# A nanobody against a BrnT family toxin

The target is a bacterial BrnT family toxin.

Target sequence: MPYSYIFSWDSNKAIINERKHKVTFEIASQVFKDPNALTIFDDENSVDEERWITLGRVKPKGLLLVIHTYLEYNAEQSLIRIISARKATKRETNDYQGDLR

Starting nanobody, numbered sequentially along the chain: EVQLVESGGGVVQPGGSLRLSCAASGFTLIGSINYWYRQAAGIERELIASIYVLGFTFYVDSVKGRFTISRDNSENTMYLQMNSLRAEDTGLYYCAKLDLKNGRRLSLPPRPKYWGQGTLVTVSS

Co-folded model of the target and the binder:
């Protein structure tokens, strides 16, 4: 059975993030469709909740960096709450492209 | 040198209880996500419980309310308390670990890297 995600976010944070970074959380959620997406656990910022960073490509925005949570919901689904999203830096873009080699 | 070793399996009657242990050596369970999987004969391994870095837990519906995952970081050991056992719980039980240290790059859904050899649980009259 195909694995899927259930997305959520705080609506006020989504508005603030769109104003600041010009990225909607709706578009940010599409990074999880990128089969080449890179994910790491954000140990430094996992204080009150476990935070993850996913770097993935989304049309038409390009490469996005998304900070989110990750919790299993059932055998085929996980919950992802999006915390913030922005366009990748040049360094992050190089990291993404280097891993494809 | 990295090892996970399960123990505590055995034969038990329906309605009985067992406590499985997963001892880690060569690394620490702190800072990782740890799992219990089970495998019945002729079936692929299935995830049944997870314990996250900060202690949040996940259970599949078939074991919710009956099984409890826990971790003792001072003993570097993870546990699965299994209560109200049913015949359908019979199988080989594996512990597994997802390595999160040093900015290790992952895919989602994450796949455990380290596995134990399994401990057999048989629930029969």
């Amino acid at each position: 059975m195909p694995y899927s995600y259930i997305f959520s976010w705080d609506s006020n944070k989504a508005i603030i993030n769109e104003r600041k970074h010009k990225v909607t959380f709706e578009i940010a959620s599409q990074v999880f469709k990128d089969p080449n997406a890179l994910t790491i656990f954000d140990d430094e910022n996992s204080v009150d909740e476990e935070r993850w960073i996913t770097l993935g490509r989304v049309k038409p925005k390009g490469l996005l960096l998304v900070i989110h949570t990750y919790l299993e919901y059932n055998a085929e689904q996980s919950l992802i709450r999006i915390i913030s999203a922005r366009k990748a830096t040049k360094r992050e873009t190089n990291d993404y492209q280097g891993d494809l080699r | 040198e990295v090892q996970l070793v399960e123990s505590g399996g055995g034969v038990v009657q329906p309605g009985g209880s067992l406590r499985l242990s997963c001892a880690a050596s060569g690394f620490t369970l702190i800072g990782s996500i740890n799992y219990w999987y089970r495998q019945a004969a002729g079936i692929e391994r299935e995830l049944i419980a997870s314990i996250y870095v900060l202690g949040f837990t996940f259970y599949v519906d078939s074991v919710k309310g009956r099984f409890t995952i826990s971790r003792d970081n001072s003993e570097n050991t993870m546990y699965l308390q299994m209560n109200s056992l049913r015949a359908e719980d019979t199988g080989l039980y594996y512990c597994a670990k997802l390595d999160l240290k040093n900015g290790r790059r992952l895919s989602l859904p994450p796949r455990p890297k380290y596995w134990g050899q399994g401990t057999l649980v048989t629930v029969s009259s």

Every structure and effect described here comes from a computational prediction, and none from measurement.

## The three CDR loops around target W52

The first candidate tries I33F in CDR1 with Y52M in CDR2, and predicted binding drops sharply. In the parent sequence, the best design so far, binder I33 rests against target W52. Binder Y52 lies against target L71 and hydrogen-bonds to both the backbone and side chain of target E72. With the swaps, the model cannot place the nanobody reliably. Phenylalanine adds bulk and methionine lacks the tyrosine hydroxyl, but their effects cannot be separated, and neither is kept.

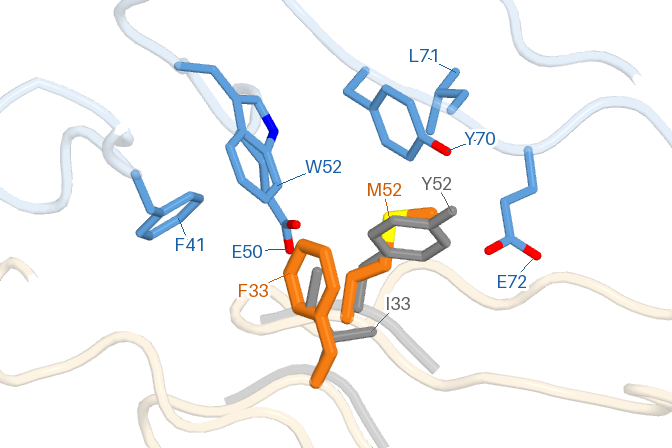
I33F and Y52M near target E50, W52, L71 and E72, with old side chains gray, new ones orange and target residues blue. Only one of the repeated predictions is pictured each time, with dashes for its possible hydrogen bonds; the discussion ignores those that don't recur across predictions.

R104G, in CDR3, is predicted to weaken binding and is set aside. The arginine only grazes target T39 and I40, so its contacts do not explain why the glycine version has no dependable pose. Glycine may loosen the loop, or the lost positive charge may matter near an acidic surface.

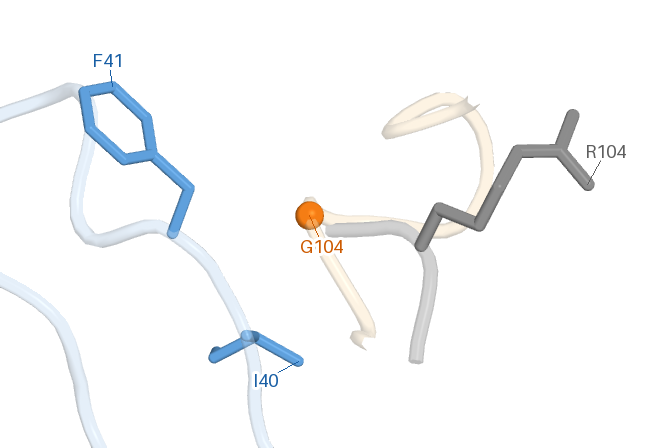
R104G laid onto the parent's pose, beside target I40 and F41.

Due to L106R, also in CDR3, the modelled interaction is severely undermined. Binder L106 makes a backbone-to-backbone hydrogen bond with target T39 and leans on target W52. The arginine version yields no trustworthy complex and is discarded. A long, charged side chain plausibly fits poorly where two backbones meet beside an aromatic ring.

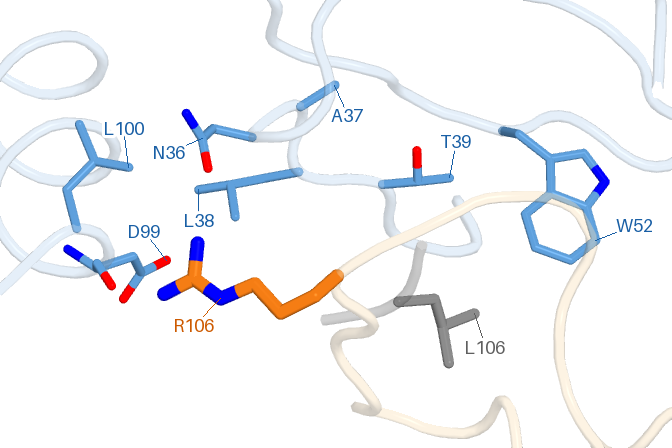
L106R laid onto the parent's pose, near target L38, T39, W52 and D99.

The model says that G55I in CDR2, together with L98Y in CDR3, greatly weakens the interface. Both original residues are marginal contacts, binder G55 with target E50 and binder L98 with target W52. Both swaps add bulk, which might distort the loops, but with no reliable pose the cause stays open. The parent sequence is unchanged.

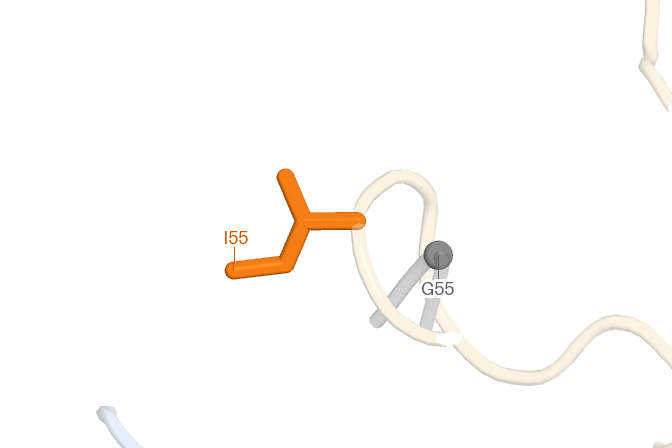
G55I laid onto the parent's pose, with no target residue close enough to draw.

With V53E tried in CDR2, binding drops, according to the model, and valine stays. Binder V53 nestles against target F41 and E50, and its backbone hydrogen-bonds to that glutamate. The candidate's placement is uncertain, but a likely difficulty is that the swap brings a negative charge next to both a nonpolar ring and another carboxylate.

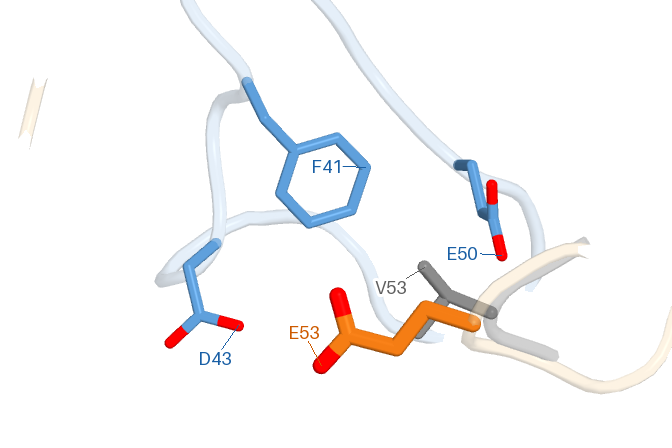
V53E beside target F41, D43 and E50.

## Target Y70 and the surface facing CDR2

P110I, in CDR3, improves predicted binding. Proline contacts only target Y70, whereas isoleucine reaches target W52 as well and forms a backbone hydrogen bond to Y70. Replacing proline frees a backbone NH, and the branched hydrocarbon suits the two aromatic rings. These gains apparently outweigh the loss of a hydrogen bond from the backbone of binder L108 to target Y5. The swap enters the parent sequence.

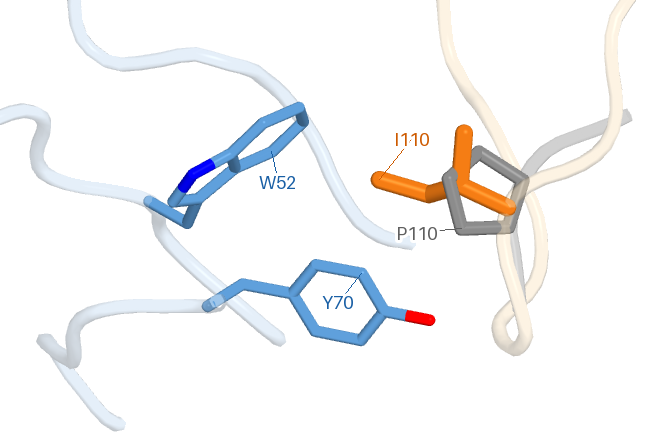
P110I beside target W52 and Y70.

Under L54R, in CDR2, the predicted strength of the interaction is essentially undisturbed. Leucine lies against target E49 and E50, with a backbone hydrogen bond to the latter. Arginine instead forms a salt bridge with target D43 and hydrogen-bonds to the target backbone at D43 and S46. Meanwhile, binder Y52 loses its contact with target L71 and its bond to the backbone of E72. The gains and losses seem to cancel, and leucine is retained.

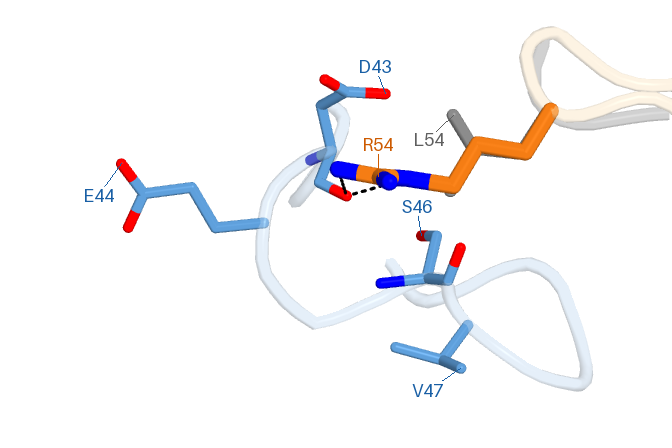
L54R with the old binder laid onto the new pose, near target D43, E44, S46 and V47.

The model finds that F58H, in CDR2, leaves the interface about as strong as before. Phenylalanine covers target E72, Y73 and N74. Histidine sits against target L71 and Y73 and hydrogen-bonds to the backbone of Y73. Binder Y35 also gains packing and a hydrogen bond with target E72, and binder V60 meets target N74. This strand appears to accept either ring, and the swap is not carried forward.

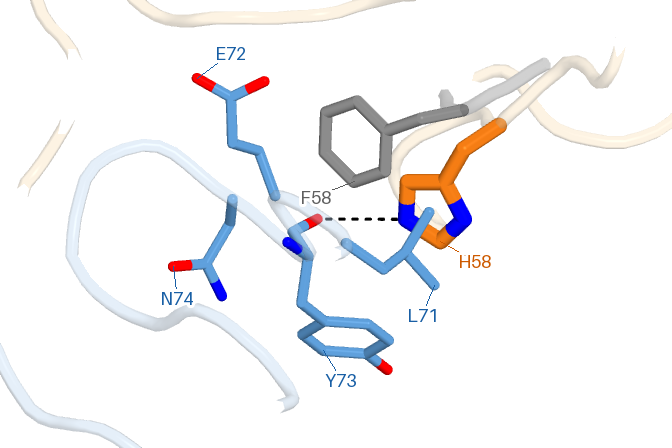
F58H along target L71, E72, Y73 and N74.

The next candidate tries V53T, and computed binding falls. Threonine keeps the backbone hydrogen bond to target E50 and adds one from its hydroxyl, but gives up the contact with target F41. Elsewhere, binder Y37 gains a hydrogen bond to target E72, while binder E44 approaches the like-charged target E76. Taken with V53E, this suggests that nonpolar contact with target F41 is worth more than an extra polar group. Valine remains.

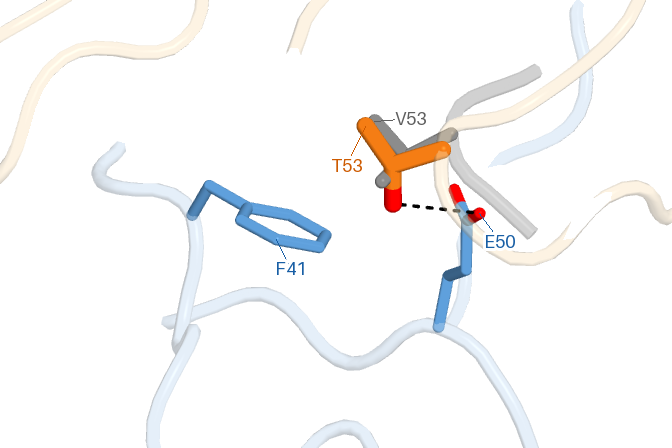
V53T beside target F41 and E50.

## CDR1 and the nonpolar stretch of CDR3

I33R in CDR1, paired with I110L in CDR3, improves binding in the model. Binder position 33 trades its contact with target W52 for salt bridges to target E50 and E72 and a hydrogen bond to the backbone of target Y70. Binder L110 repeats the contacts of isoleucine. A positive charge between two carboxylates is an attractive explanation, but leucine might also fit better, and neither swap is tested alone. Both join the parent sequence.

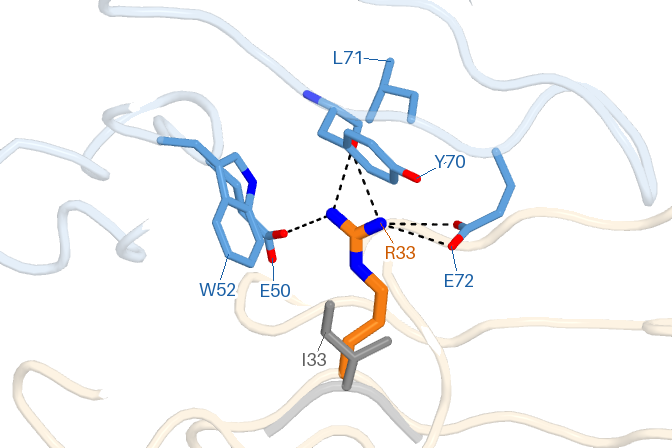
I33R among target E50, W52, Y70 and E72.

Due to P109V, in CDR3, the predicted interaction is badly undermined. Proline rests on target Y3, whereas valine merely brushes target Y5, and the nanobody shifts. Binder R105 loses its packing against target I40 and its salt bridges to target D95 and D99. New contacts from binder R33, Y35 and F58, to target Y70, E72 and N74 respectively, do not compensate. The rigid proline probably holds the loop in register, and it is kept.

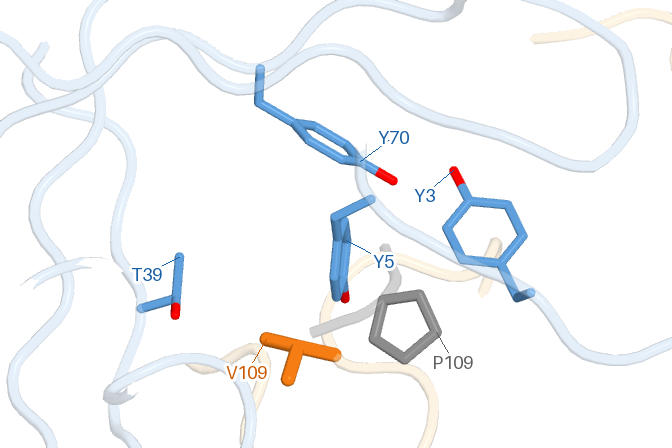
P109V near target Y3, Y5, T39 and Y70.

The model says L106V strengthens the interface. Valine preserves the backbone pairing with target T39 and also presses its side chain against that residue. Farther away, binder L54 gains contact with target S46 and binder F58 with target N74, while binder V53 stops packing against target E50. A compact, beta-branched residue favors an extended backbone, which may explain why valine suits a position where arginine fares poorly. The parent sequence takes up the swap.

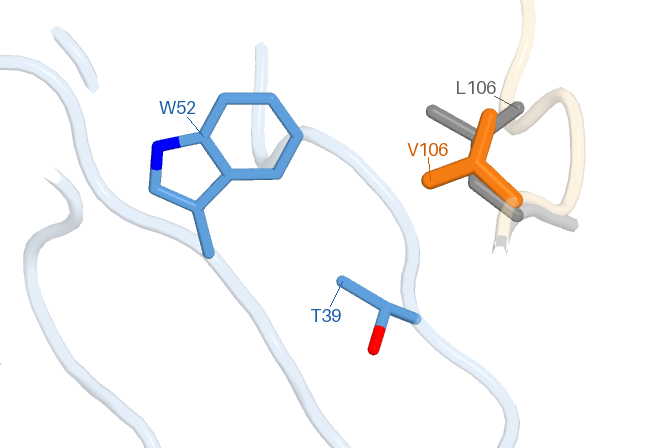
L106V beside target T39 and W52.

## The target's acidic loop and aromatic patch

When Y52A is tried in CDR2, predicted binding holds about steady. The tyrosine touches target E50, L71 and E72 and hydrogen-bonds to E72, while alanine scarcely reaches E50. Binder R33 also loses its bond to the backbone of target Y70, although binder F56 settles against target E50. The contacts do not explain so small an effect, but the tyrosine appears dispensable in this parent. With no gain, the swap is left out.

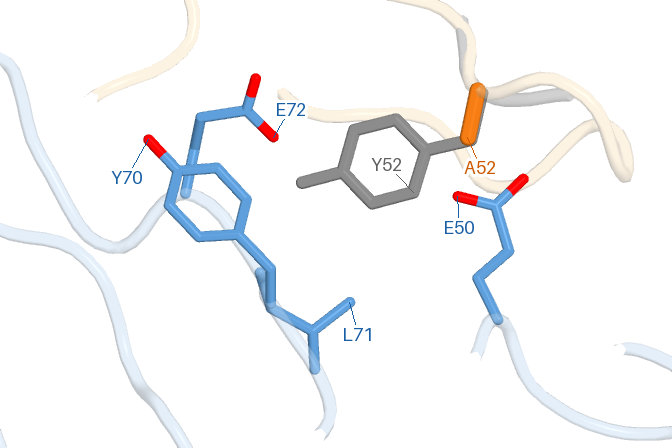
Y52A near target E50, Y70, L71 and E72.

L54D in CDR2, combined with L108Y in CDR3, is predicted to weaken binding greatly. Binder L54 lies along target S46, E49 and E50, and binder L108 tucks among target F32, T39 and Y70. No credible arrangement emerges for the candidate, which is dropped. Aspartate could be repelled by the acidic loop, and tyrosine could be too large for the leucine's niche. Either or both may be responsible.

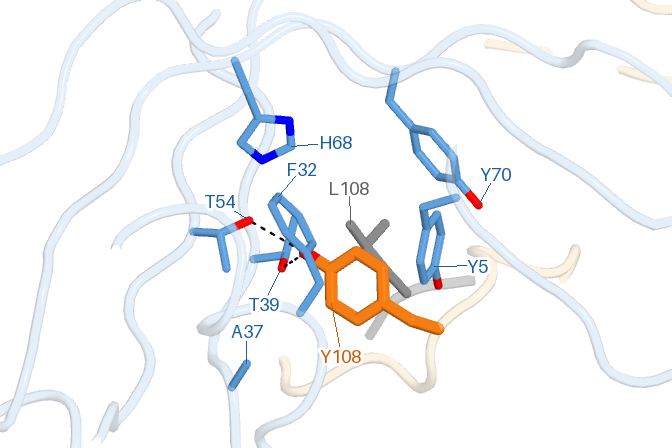
L108Y among target Y5, F32, T39, H68 and Y70.

Due to L54R and F58Y together, both in CDR2, the computed interaction is heavily undermined. Arginine contacts target S46 and bonds to its backbone, but loses the leucine's hold on target E49 and E50 and this time forms no salt bridge with target D43. Tyrosine touches target L71 in place of E72, Y73 and N74. Binder Y35 and L47 pick up target E72, and binder F56 picks up target E49, without making up the difference. L54R alone is neutral in an earlier parent, which casts suspicion on F58Y, but the changed background prevents a firm assignment. Neither is adopted.

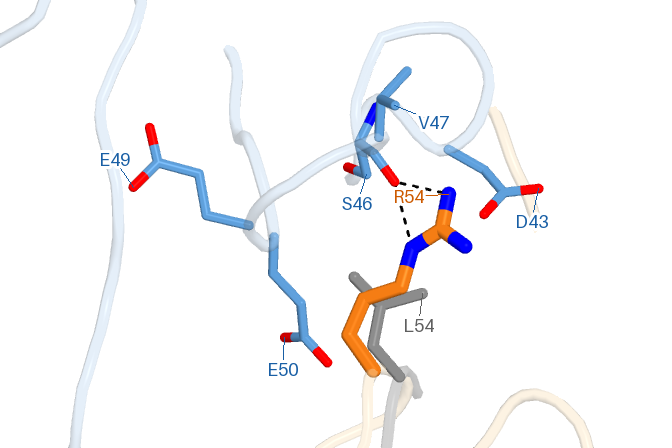
L54R near target D43, S46, E49 and E50.

According to the model, L110M in CDR3 weakens the interface, so leucine stays. Methionine keeps the packing against target W52 and Y70 and the backbone hydrogen bond to Y70. The changes lie elsewhere: binder L54, F58 and L100 lose target E49, N74 and F41 respectively, while binder V53, F56 and R104 gain target E50, D48 and I40. The flexible, unbranched chain may seat the nanobody differently, although the local contacts do not show why.

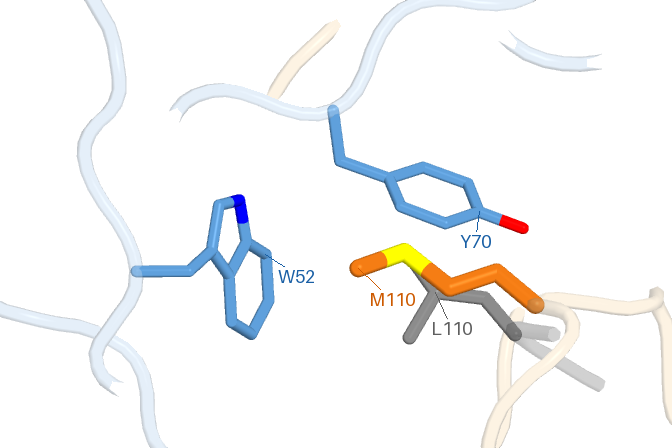
L110M beside target W52 and Y70.

## The interface as a whole

The best design carries I33R, L106V and P110L, the last reached by way of isoleucine. Its predicted binding is far better than that of the starting nanobody, and its interface is modelled with confidence.

Final sequence: EVQLVESGGGVVQPGGSLRLSCAASGFTLIGSRNYWYRQAAGIERELIASIYVLGFTFYVDSVKGRFTISRDNSENTMYLQMNSLRAEDTGLYYCAKLDLKNGRRVSLPLRPKYWGQGTLVTVSS

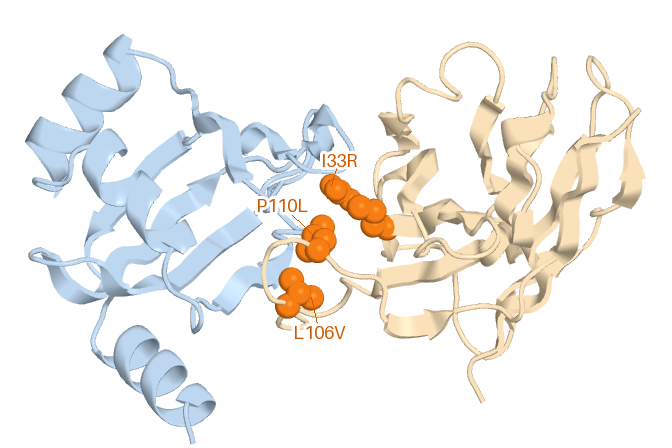
The whole final complex, with the target pale blue, the binder pale orange and the side chains that differ from the start as orange spheres.

The predictions favor a CDR3 that pairs its backbone with target T39 and lays branched hydrocarbon side chains against the nearby aromatic residues. On the binder, this means valine at 106 and leucine or isoleucine at 110, alongside the retained leucines at 100 and 108. Proline is preferred to valine at 109, R104 is preferred to glycine, and R105 supplies a salt bridge to target D99.

In the other loops, the favored design places an arginine at 33 between target E50 and E72, although its benefit is seen only together with I110L. Binder position 53 does best with nonpolar valine against target F41. Binder positions 52, 54 and 58 each tolerate a single swap without gain, but L54R with F58Y is costly.

The predictions argue against polar or acidic side chains at binder position 53, a long charged one at 106 and methionine at 110. Added bulk at 55, 98 or 108, phenylalanine at 33 and an acid at 54 also call for caution, though that evidence comes only from paired swaps.